# Side-chain swaps in a nanobody against a PqqD family protein

The target was a PqqD family protein from Microbacterium esteraromaticum.

Target sequence: MSDTLHPHPLCGVFDDGAELYVARLPDGPILALDEVSALIWRSAAYGSRADVVARVVEATGEAPEAVRPYIDAFLDDLVSRGLLVVTPGV

Starting nanobody, numbered sequentially: QVQLQESGGGLVQPGGSLRLSCAASGLILSLAVIGWFRQAPGKEREFVAMISWLSGRTDYADSVKGRFTISRDNGKNTVYLQMDSLKPEDTAVYYCAARNGLSFSSNSEEDYSSWGQGTQVTVSS

The two are predicted to dock like this:
Amino acid sequence: MSDTLHPHPLCGVFDDGAELYVARLPDGPILALDEVSALIWRSAAYGSRADVVARVVEATGEAPEAVRPYIDAFLDDLVSRGLLVVTPGV
Amino acid sequence: QVQLQESGGGLVQPGGSLRLSCAASGLILSLAVIGWFRQAPGKEREFVAMISWLSGRTDYADSVKGRFTISRDNGKNTVYLQMDSLKPEDTAVYYCAARNGLSFSSNSEEDYSSWGQGTQVTVSS
Repeated sequence: MSDTLHPHPLCGVFDDGAELYVARLPDGPILALDEVSALIWRSAAYGSRADVVARVVEATGEAPEAVRPYIDAFLDDLVSRGLLVVTPGV
Repeated sequence: QVQLQESGGGLVQPGGSLRLSCAASGLILSLAVIGWFRQAPGKEREFVAMISWLSGRTDYADSVKGRFTISRDNGKNTVYLQMDSLKPEDTAVYYCAARNGLSFSSNSEEDYSSWGQGTQVTVSS
């Protein structure tokens, strides 16, 4: 199985219906996610990077190889900020 | 290379209307947020409006809500700013800008990486 992603246990999430807000608690900044970045966040909840790419491709109609580098960069940023955690696959 | 080109600026009387256009190339538009900013003489450049290309979701500065409408034409890779009920205070150079929609949401100009050259809008009697 591939590596999977999930929210960090200390990540706070608030959805006001228009935007999704995330923060690494207790002191991390509150960061807003809009349509595409919010889709990525929701698709990364207990899914692989491939699952995230597939969801973005479905939503945008873009070719997977065109969007994958941008998706990987954003996922890496979320992990580096302590908002997402990677669980190694078996 | 991302390129943004504005057009449609000009001189208009108070209460009049103009439509600005921003032609975009060199980016994956379905992943982009396109915004309009303006800079009046002697002032800081300020956010006017934005549109998320994928969903068409929009946001506006309070000073233009109800008067300005941002829209997109997917077939032409073009964003429009319809400006109605123009006031002398709307006089400025208007800039089209783009940011990566695969990032955190922001109306700050520092998060927009690509910029057009600007188009002058003058509202005067």

All structures and binding effects described here were predicted by computation, and none was measured.

Trial 1. I28T replaced a CDR1 isoleucine that rested against target Glu62, Ala66 and Tyr70. With the starting design as the running best, predicted affinity stayed near baseline, and the swap was not kept. Thr28 only grazed Glu62 and Ala66, which suggested that close packing here contributed little.

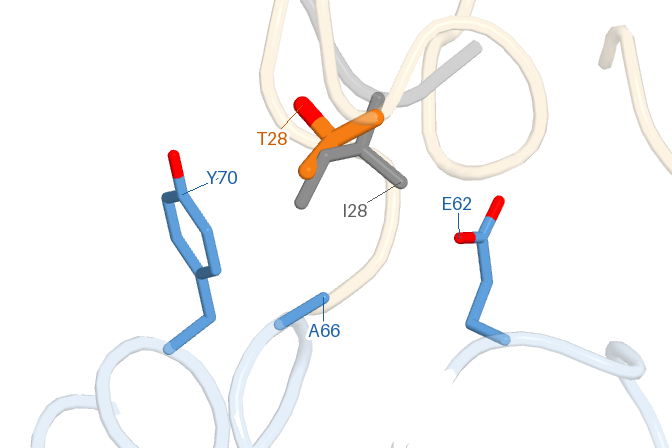
I28T beside target Glu62, Ala66 and Tyr70, with the old side chain gray, the new one orange and target residues blue. Dashes in these pictures mark polar contacts in a single prediction; only those that persist from model to model count as bonds in the text.

Trial 2. L102R changed a CDR3 leucine seated among target Val36, Ile40 and Tyr70. The binder was predicted to hold the target less firmly. Arg102 traded those contacts for target Phe74 and a backbone hydrogen bond to Ser37, while binder Arg57 lost its salt bridge to target Glu19. A charged side chain probably suited this hydrophobic patch poorly.

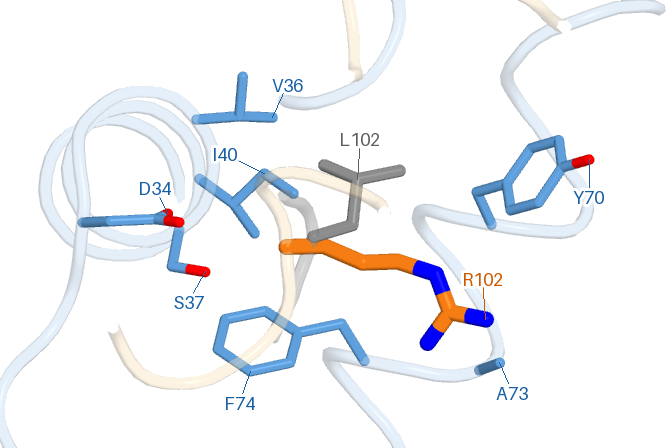
L102R among target Val36, Ser37, Ile40, Tyr70 and Phe74.

Trial 3. S30G removed a CDR1 side chain that touched target Thr60 and Glu62 and hydrogen-bonded to the latter. Modelled binding was essentially no different, so Ser30 stayed. Gly30 bonded to Glu62 through its backbone, which may have made up for the missing hydroxyl.

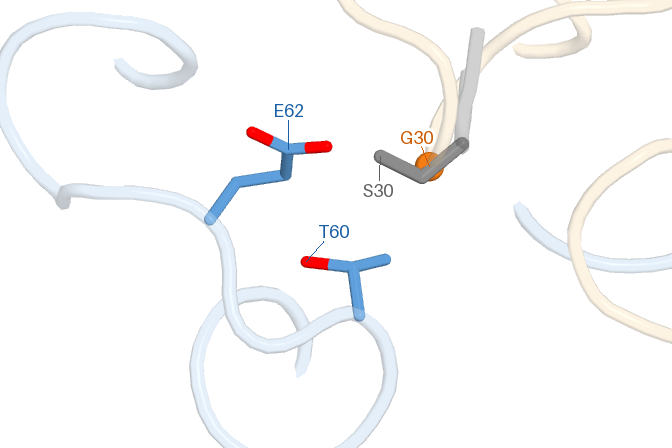
S30G next to target Thr60 and Glu62.

Trial 4. S55R lengthened a CDR2 residue that lay against target Glu35. Put simply, the binder was predicted to stick more tightly, and this became the running best. Arg55 still leaned on Glu35 and added a backbone hydrogen bond to it. No salt bridge appeared, but positive charge plausibly suited this acidic stretch, even with target Arg42 close by.

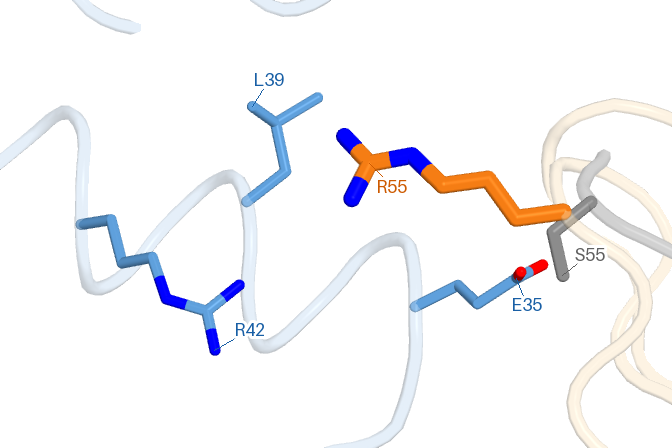
S55R with target Glu35, Leu39 and Arg42.

Trial 5. G101T added a side chain to a CDR3 glycine whose backbone bonded to that of target Ser37. In computed binding, the result was inferior to the running best. Thr101 kept that bond, added another to Ser37 and touched target Glu35 and Val36, so the contacts did not explain the loss. The loop may have needed glycine's conformational freedom.

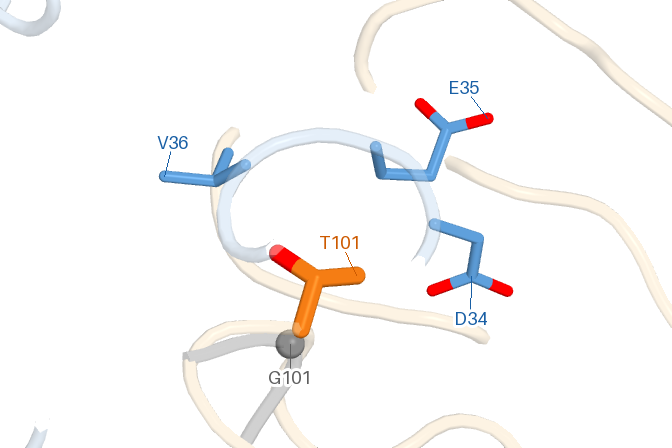
G101T alongside target Asp34, Glu35 and Val36.

Trial 6. S52R replaced another CDR2 serine in contact with target Glu35. Predicted affinity rose above that of the running best, and the swap was carried forward. Arg52 lay along target Asp34 and Glu35 and formed a salt bridge with Asp34, while binder Leu102 reached target Phe74. The new charge pair on this acidic loop was the likeliest source of the gain.

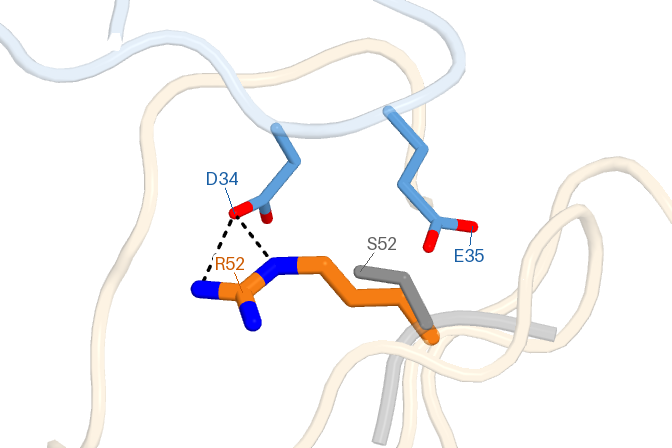
S52R beside target Asp34 and Glu35.

Trial 7. W53Y exchanged a CDR2 tryptophan that only brushed target Glu35. The modelled binder held the target far less firmly. Tyr53 made a backbone hydrogen bond to Glu35, but binder Arg55 lost its packing there and Leu102 lost target Phe74. These small changes hardly explained such a drop; perhaps the tryptophan supported the binder's own loops.

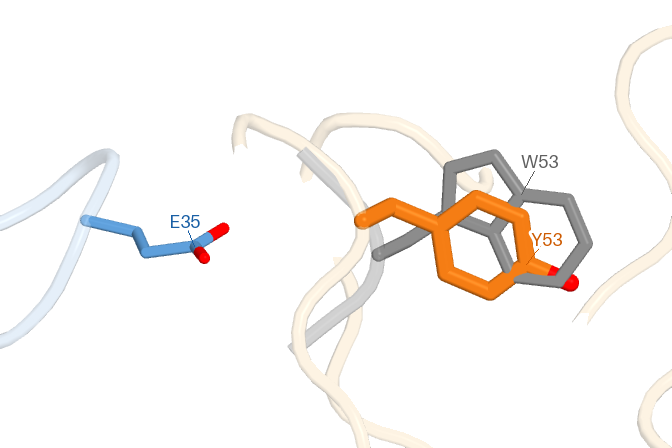
W53Y near target Glu35.

Trial 8. S30I + G56S + R57Q + L102W altered all three CDRs. Ser30 had bonded to target Glu62, Gly56 to Glu35, and Arg57 to Ala18, Glu19 and Glu35, while Leu102 had occupied the hydrophobic patch. Together the swaps made predicted binding far weaker. The binder could not be placed reliably, so no new contacts could be read. Crowding by tryptophan or loss of the Arg57 salt bridge was plausible, but neither was isolated.

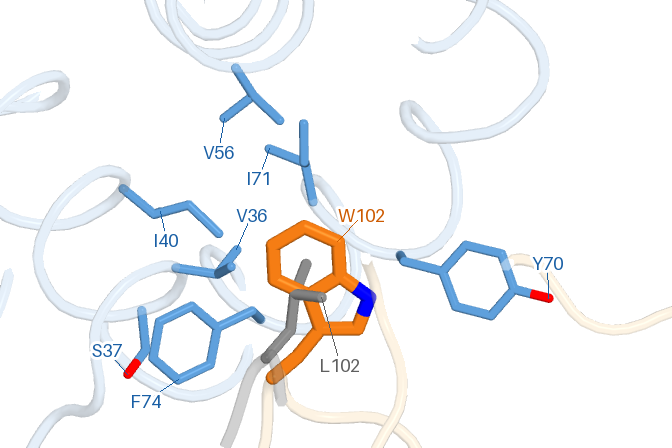
L102W with target Val36, Ile40, Tyr70, Ile71 and Phe74.

Trial 9. L102I + S103G + E109P + D111A fell entirely within CDR3. Leu102 had contacted target Val36, Ile40, Tyr70, Ile71 and Phe74, and the Ser103 backbone had bonded to Ser37; Glu109 and Asp111 had no lasting contacts. The binder was predicted to stick more tightly, and all four swaps entered the running best. Ile102 kept the patch except Ile71, Gly103 kept the bond, and Pro109 and Ala111 stayed off the target. Binder Arg52 gained a salt bridge to target Glu19, Asn100 met Tyr70, and Gly101 bonded to Ser37. The loop may have settled better, or shedding negative charge may have helped near an acidic surface, but no single swap could take the credit.

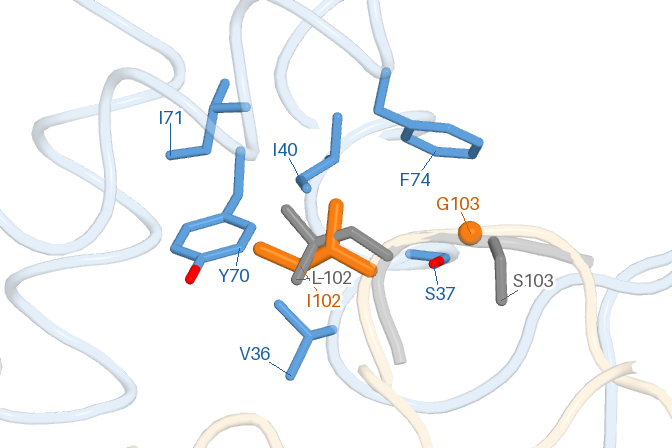
L102I + S103G among target Val36, Ser37, Ile40, Tyr70 and Phe74.

Trial 10. L54H + R57Y + I102L + S105T spanned CDR2 and CDR3. Leu54 had touched target Thr60, Arg57 had skimmed Ala18 and Glu35, Ile102 had sat in the patch, and Ser105 had engaged Ala32 and Asp34. In predicted binding, this design was far inferior to the running best. His54, Tyr57 and Leu102 each added packing, but Thr105 retained only the backbone bond to Ala32. Salt bridges from binder Arg52 to Glu19 and from Arg99 to Asp34 also went. The extra packing apparently could not repay these polar losses.

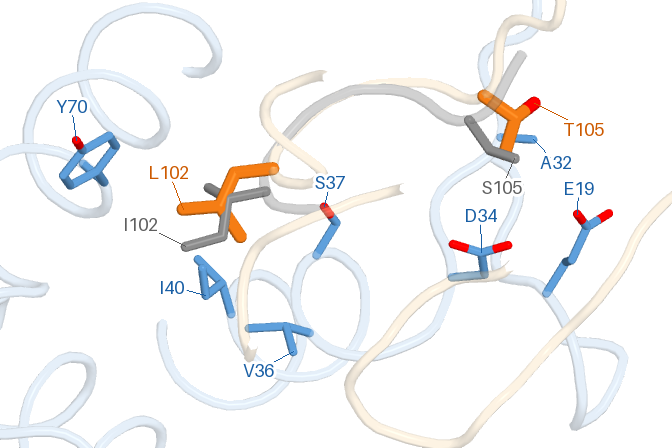
I102L + S105T with target Glu19, Ala32, Asp34, Val36, Ile40 and Tyr70.

Trial 11. G101P replaced the CDR3 glycine whose backbone bonded to target Ser37. Computed affinity fell far below that of the running best. Pro101 rested on target Tyr70, but the Ser37 bond disappeared and binder Asn100 lost Tyr70. Proline's ring probably restricted a backbone that needed glycine's geometry.

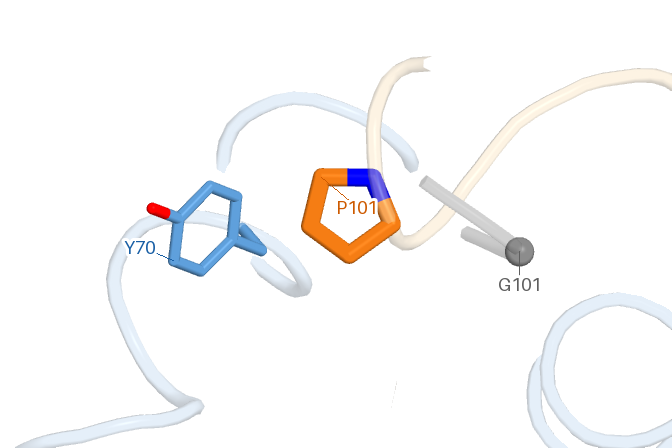
G101P next to target Tyr70.

Trial 12. G101Y put an aromatic ring on that same glycine beside target Ser37. The binder was expected to hold the target much less firmly. Tyr101 kept the Ser37 bond, touched target Val36 and hydrogen-bonded to Glu35, but binder Arg55 let go of Glu35 and Arg99 lost Asp34. The ring seemed to gain its contacts at its neighbours' expense, again pointing to a position with little tolerance for a side chain.

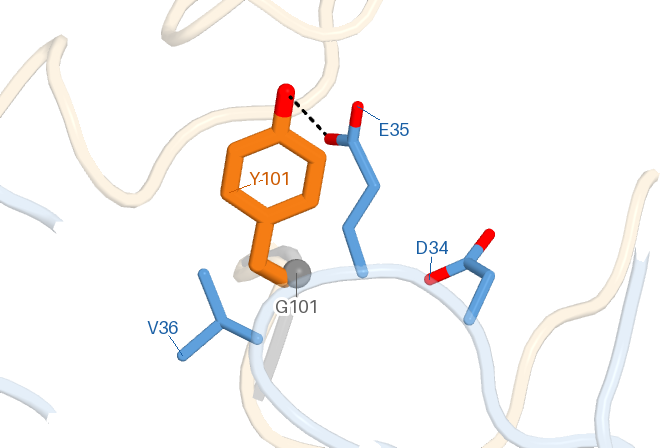
G101Y beside target Asp34, Glu35 and Val36.

Trial 13. L31F + L54G + R99I + F104Y involved every CDR. Binder Leu31 had touched target Val36 and Val67, Leu54 had met Thr60, and Arg99 had paired with Asp34. Phe104 had nestled among the target's Leu31, Leu33, Phe74, Leu78 and Arg81. The swaps made modelled binding much weaker. Phe31 spread onto target Val56 and Tyr70, and Tyr104 added hydrogen bonds to Asp77 and Arg81, but Gly54 and Ile99 made no stable contact. Binder Arg52 also lost Glu19 and Arg55 lost Glu35, so a weakened grip on the acidic residues was a reasonable suspect.

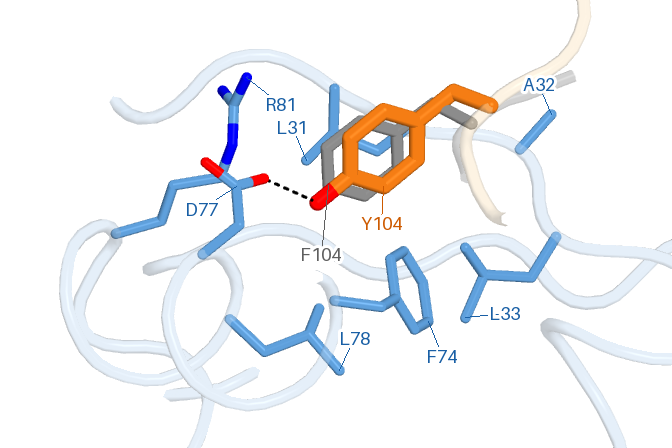
F104Y among target Leu31, Leu33, Phe74, Asp77, Leu78 and Arg81.

Trial 14. R52S + L54G + I102V + G103D changed the CDR2 residues that paired with target Glu19 and Asp34 and touched Thr60, and the CDR3 residues at the hydrophobic patch and Ser37. The binder was predicted to stick far less tightly. No trustworthy arrangement of the complex emerged. Undoing the arginine gained in trial 6 probably contributed, and the added aspartate may have been repelled by the target's acidic loop.

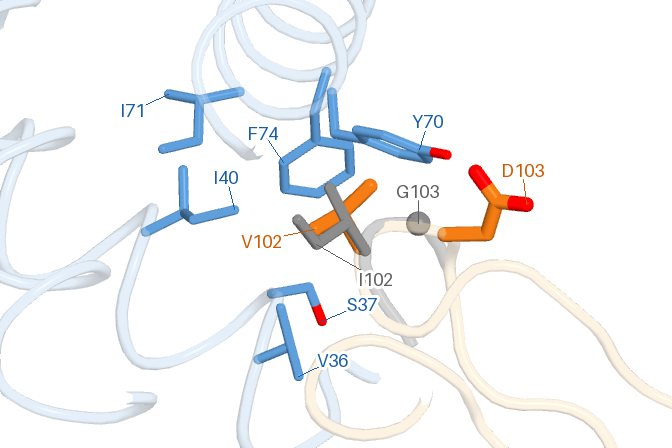
I102V + G103D with target Val36, Ser37, Ile40, Tyr70 and Phe74.

Trial 15. L31W + R57I + N100Q + F104Y again spanned the CDRs. Binder Leu31 had contacted target Val36 and Val67, Arg57 had grazed Ala18 and Glu35, Asn100 had leaned on Tyr70, and Phe104 had filled the site around Leu33 and Leu78. In modelled binding, the design ranked far below the running best. Trp31 packed more widely and bonded to target Thr60, whereas Ile57 and Gln100 scarcely reached the target. Tyr104 bonded to Asp77 and Arg81 but lost Leu78, and binder Gly101 and Ile102 lost Ser37 and Val36, respectively. The larger rings may have displaced CDR3, though neither was tested alone.

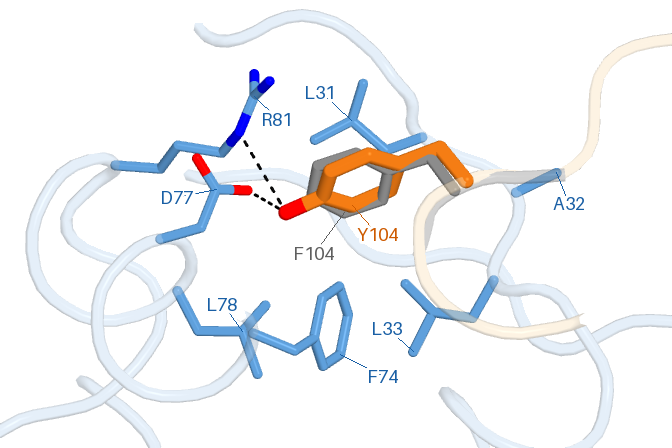
F104Y with target Leu31, Leu33, Phe74, Asp77, Leu78 and Arg81.

Trial 16. R52Y + G101R + I102L + S106V combined one CDR2 swap with three in CDR3. Arg52 had bridged to target Glu19 and Asp34, Gly101 had bonded to Ser37, Ile102 had occupied the patch, and Ser106 had no persistent contact. Predicted affinity dropped far below the running best's. Tyr52 lay against Asp34 and Glu35 without the salt bridges, Arg101 merely brushed Tyr70, Leu102 added Ile71, and Val106 remained free. Losing both Arg52 and Gly101 was the likely cost, given the earlier single swaps at those positions.

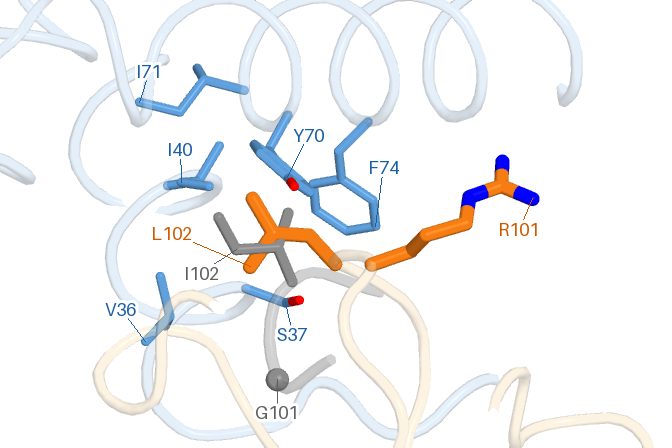
I102L + G101R near target Val36, Ser37, Ile40, Tyr70 and Ile71.

Trial 17. S105G removed a CDR3 side chain that touched target Ala32 and hydrogen-bonded to Asp34. The swap made predicted binding weaker. Gly105 kept only the backbone pairing with Ala32, and no other contacts changed, which suggested that the serine side chain itself was useful.

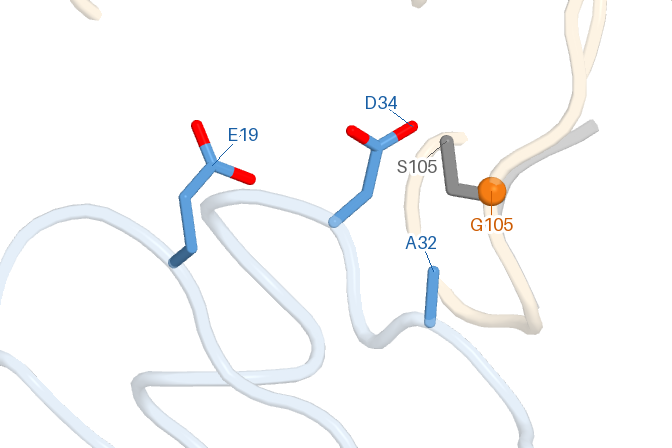
S105G beside target Glu19, Ala32 and Asp34.

The overall best was the design from trial 9, carrying S52R + S55R + L102I + S103G + E109P + D111A. It was predicted to bind far better than the starting nanobody, with a confidently modelled interface.

Final sequence: QVQLQESGGGLVQPGGSLRLSCAASGLILSLAVIGWFRQAPGKEREFVAMIRWLRGRTDYADSVKGRFTISRDNGKNTVYLQMDSLKPEDTAVYYCAARNGIGFSSNSPEAYSSWGQGTQVTVSS

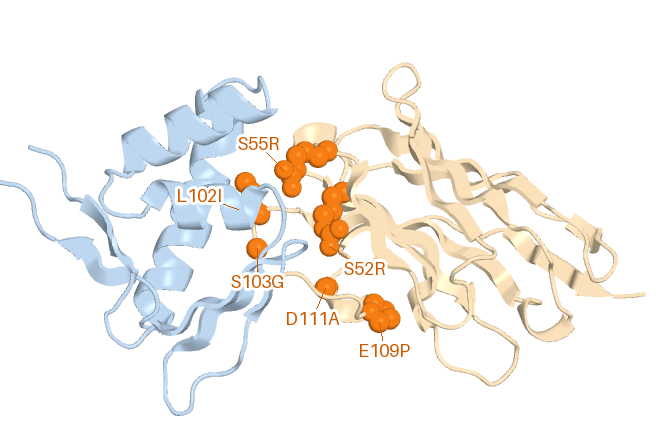
The final complex, with the target pale blue, the binder pale orange and side chains that differ from the start as orange spheres.

The predictions favored a binder that laid CDR3 across the target's hydrophobic surface. That meant a branched aliphatic residue at position 102, against target Val36, Ile40, Tyr70 and Phe74, and phenylalanine at 104, against target Leu31, Leu33, Phe74, Leu78 and Arg81. Around these anchors they favored small residues: glycine at 101 and glycine or serine at 103 for backbone bonds to target Ser37, and serine at 105 for Ala32 and Asp34. Binder Leu31 and Leu54 supplied flanking packing, while positions 28 and 30 each tolerated a smaller residue.

For the target's acidic Glu19, Asp34 and Glu35, the predictions favored arginines at binder positions 52 and 55, alongside the original Arg99. They argued against charge at 102, against every side chain tried at 101, and against replacing Trp53 with tyrosine, however slight its contact. Larger rings at 31, 102 and 104 appeared only in combinations that fared badly, so their individual effects remained uncertain. Added contacts did not improve predicted binding when they came with the loss of the salt bridges made by Arg52 or Arg99.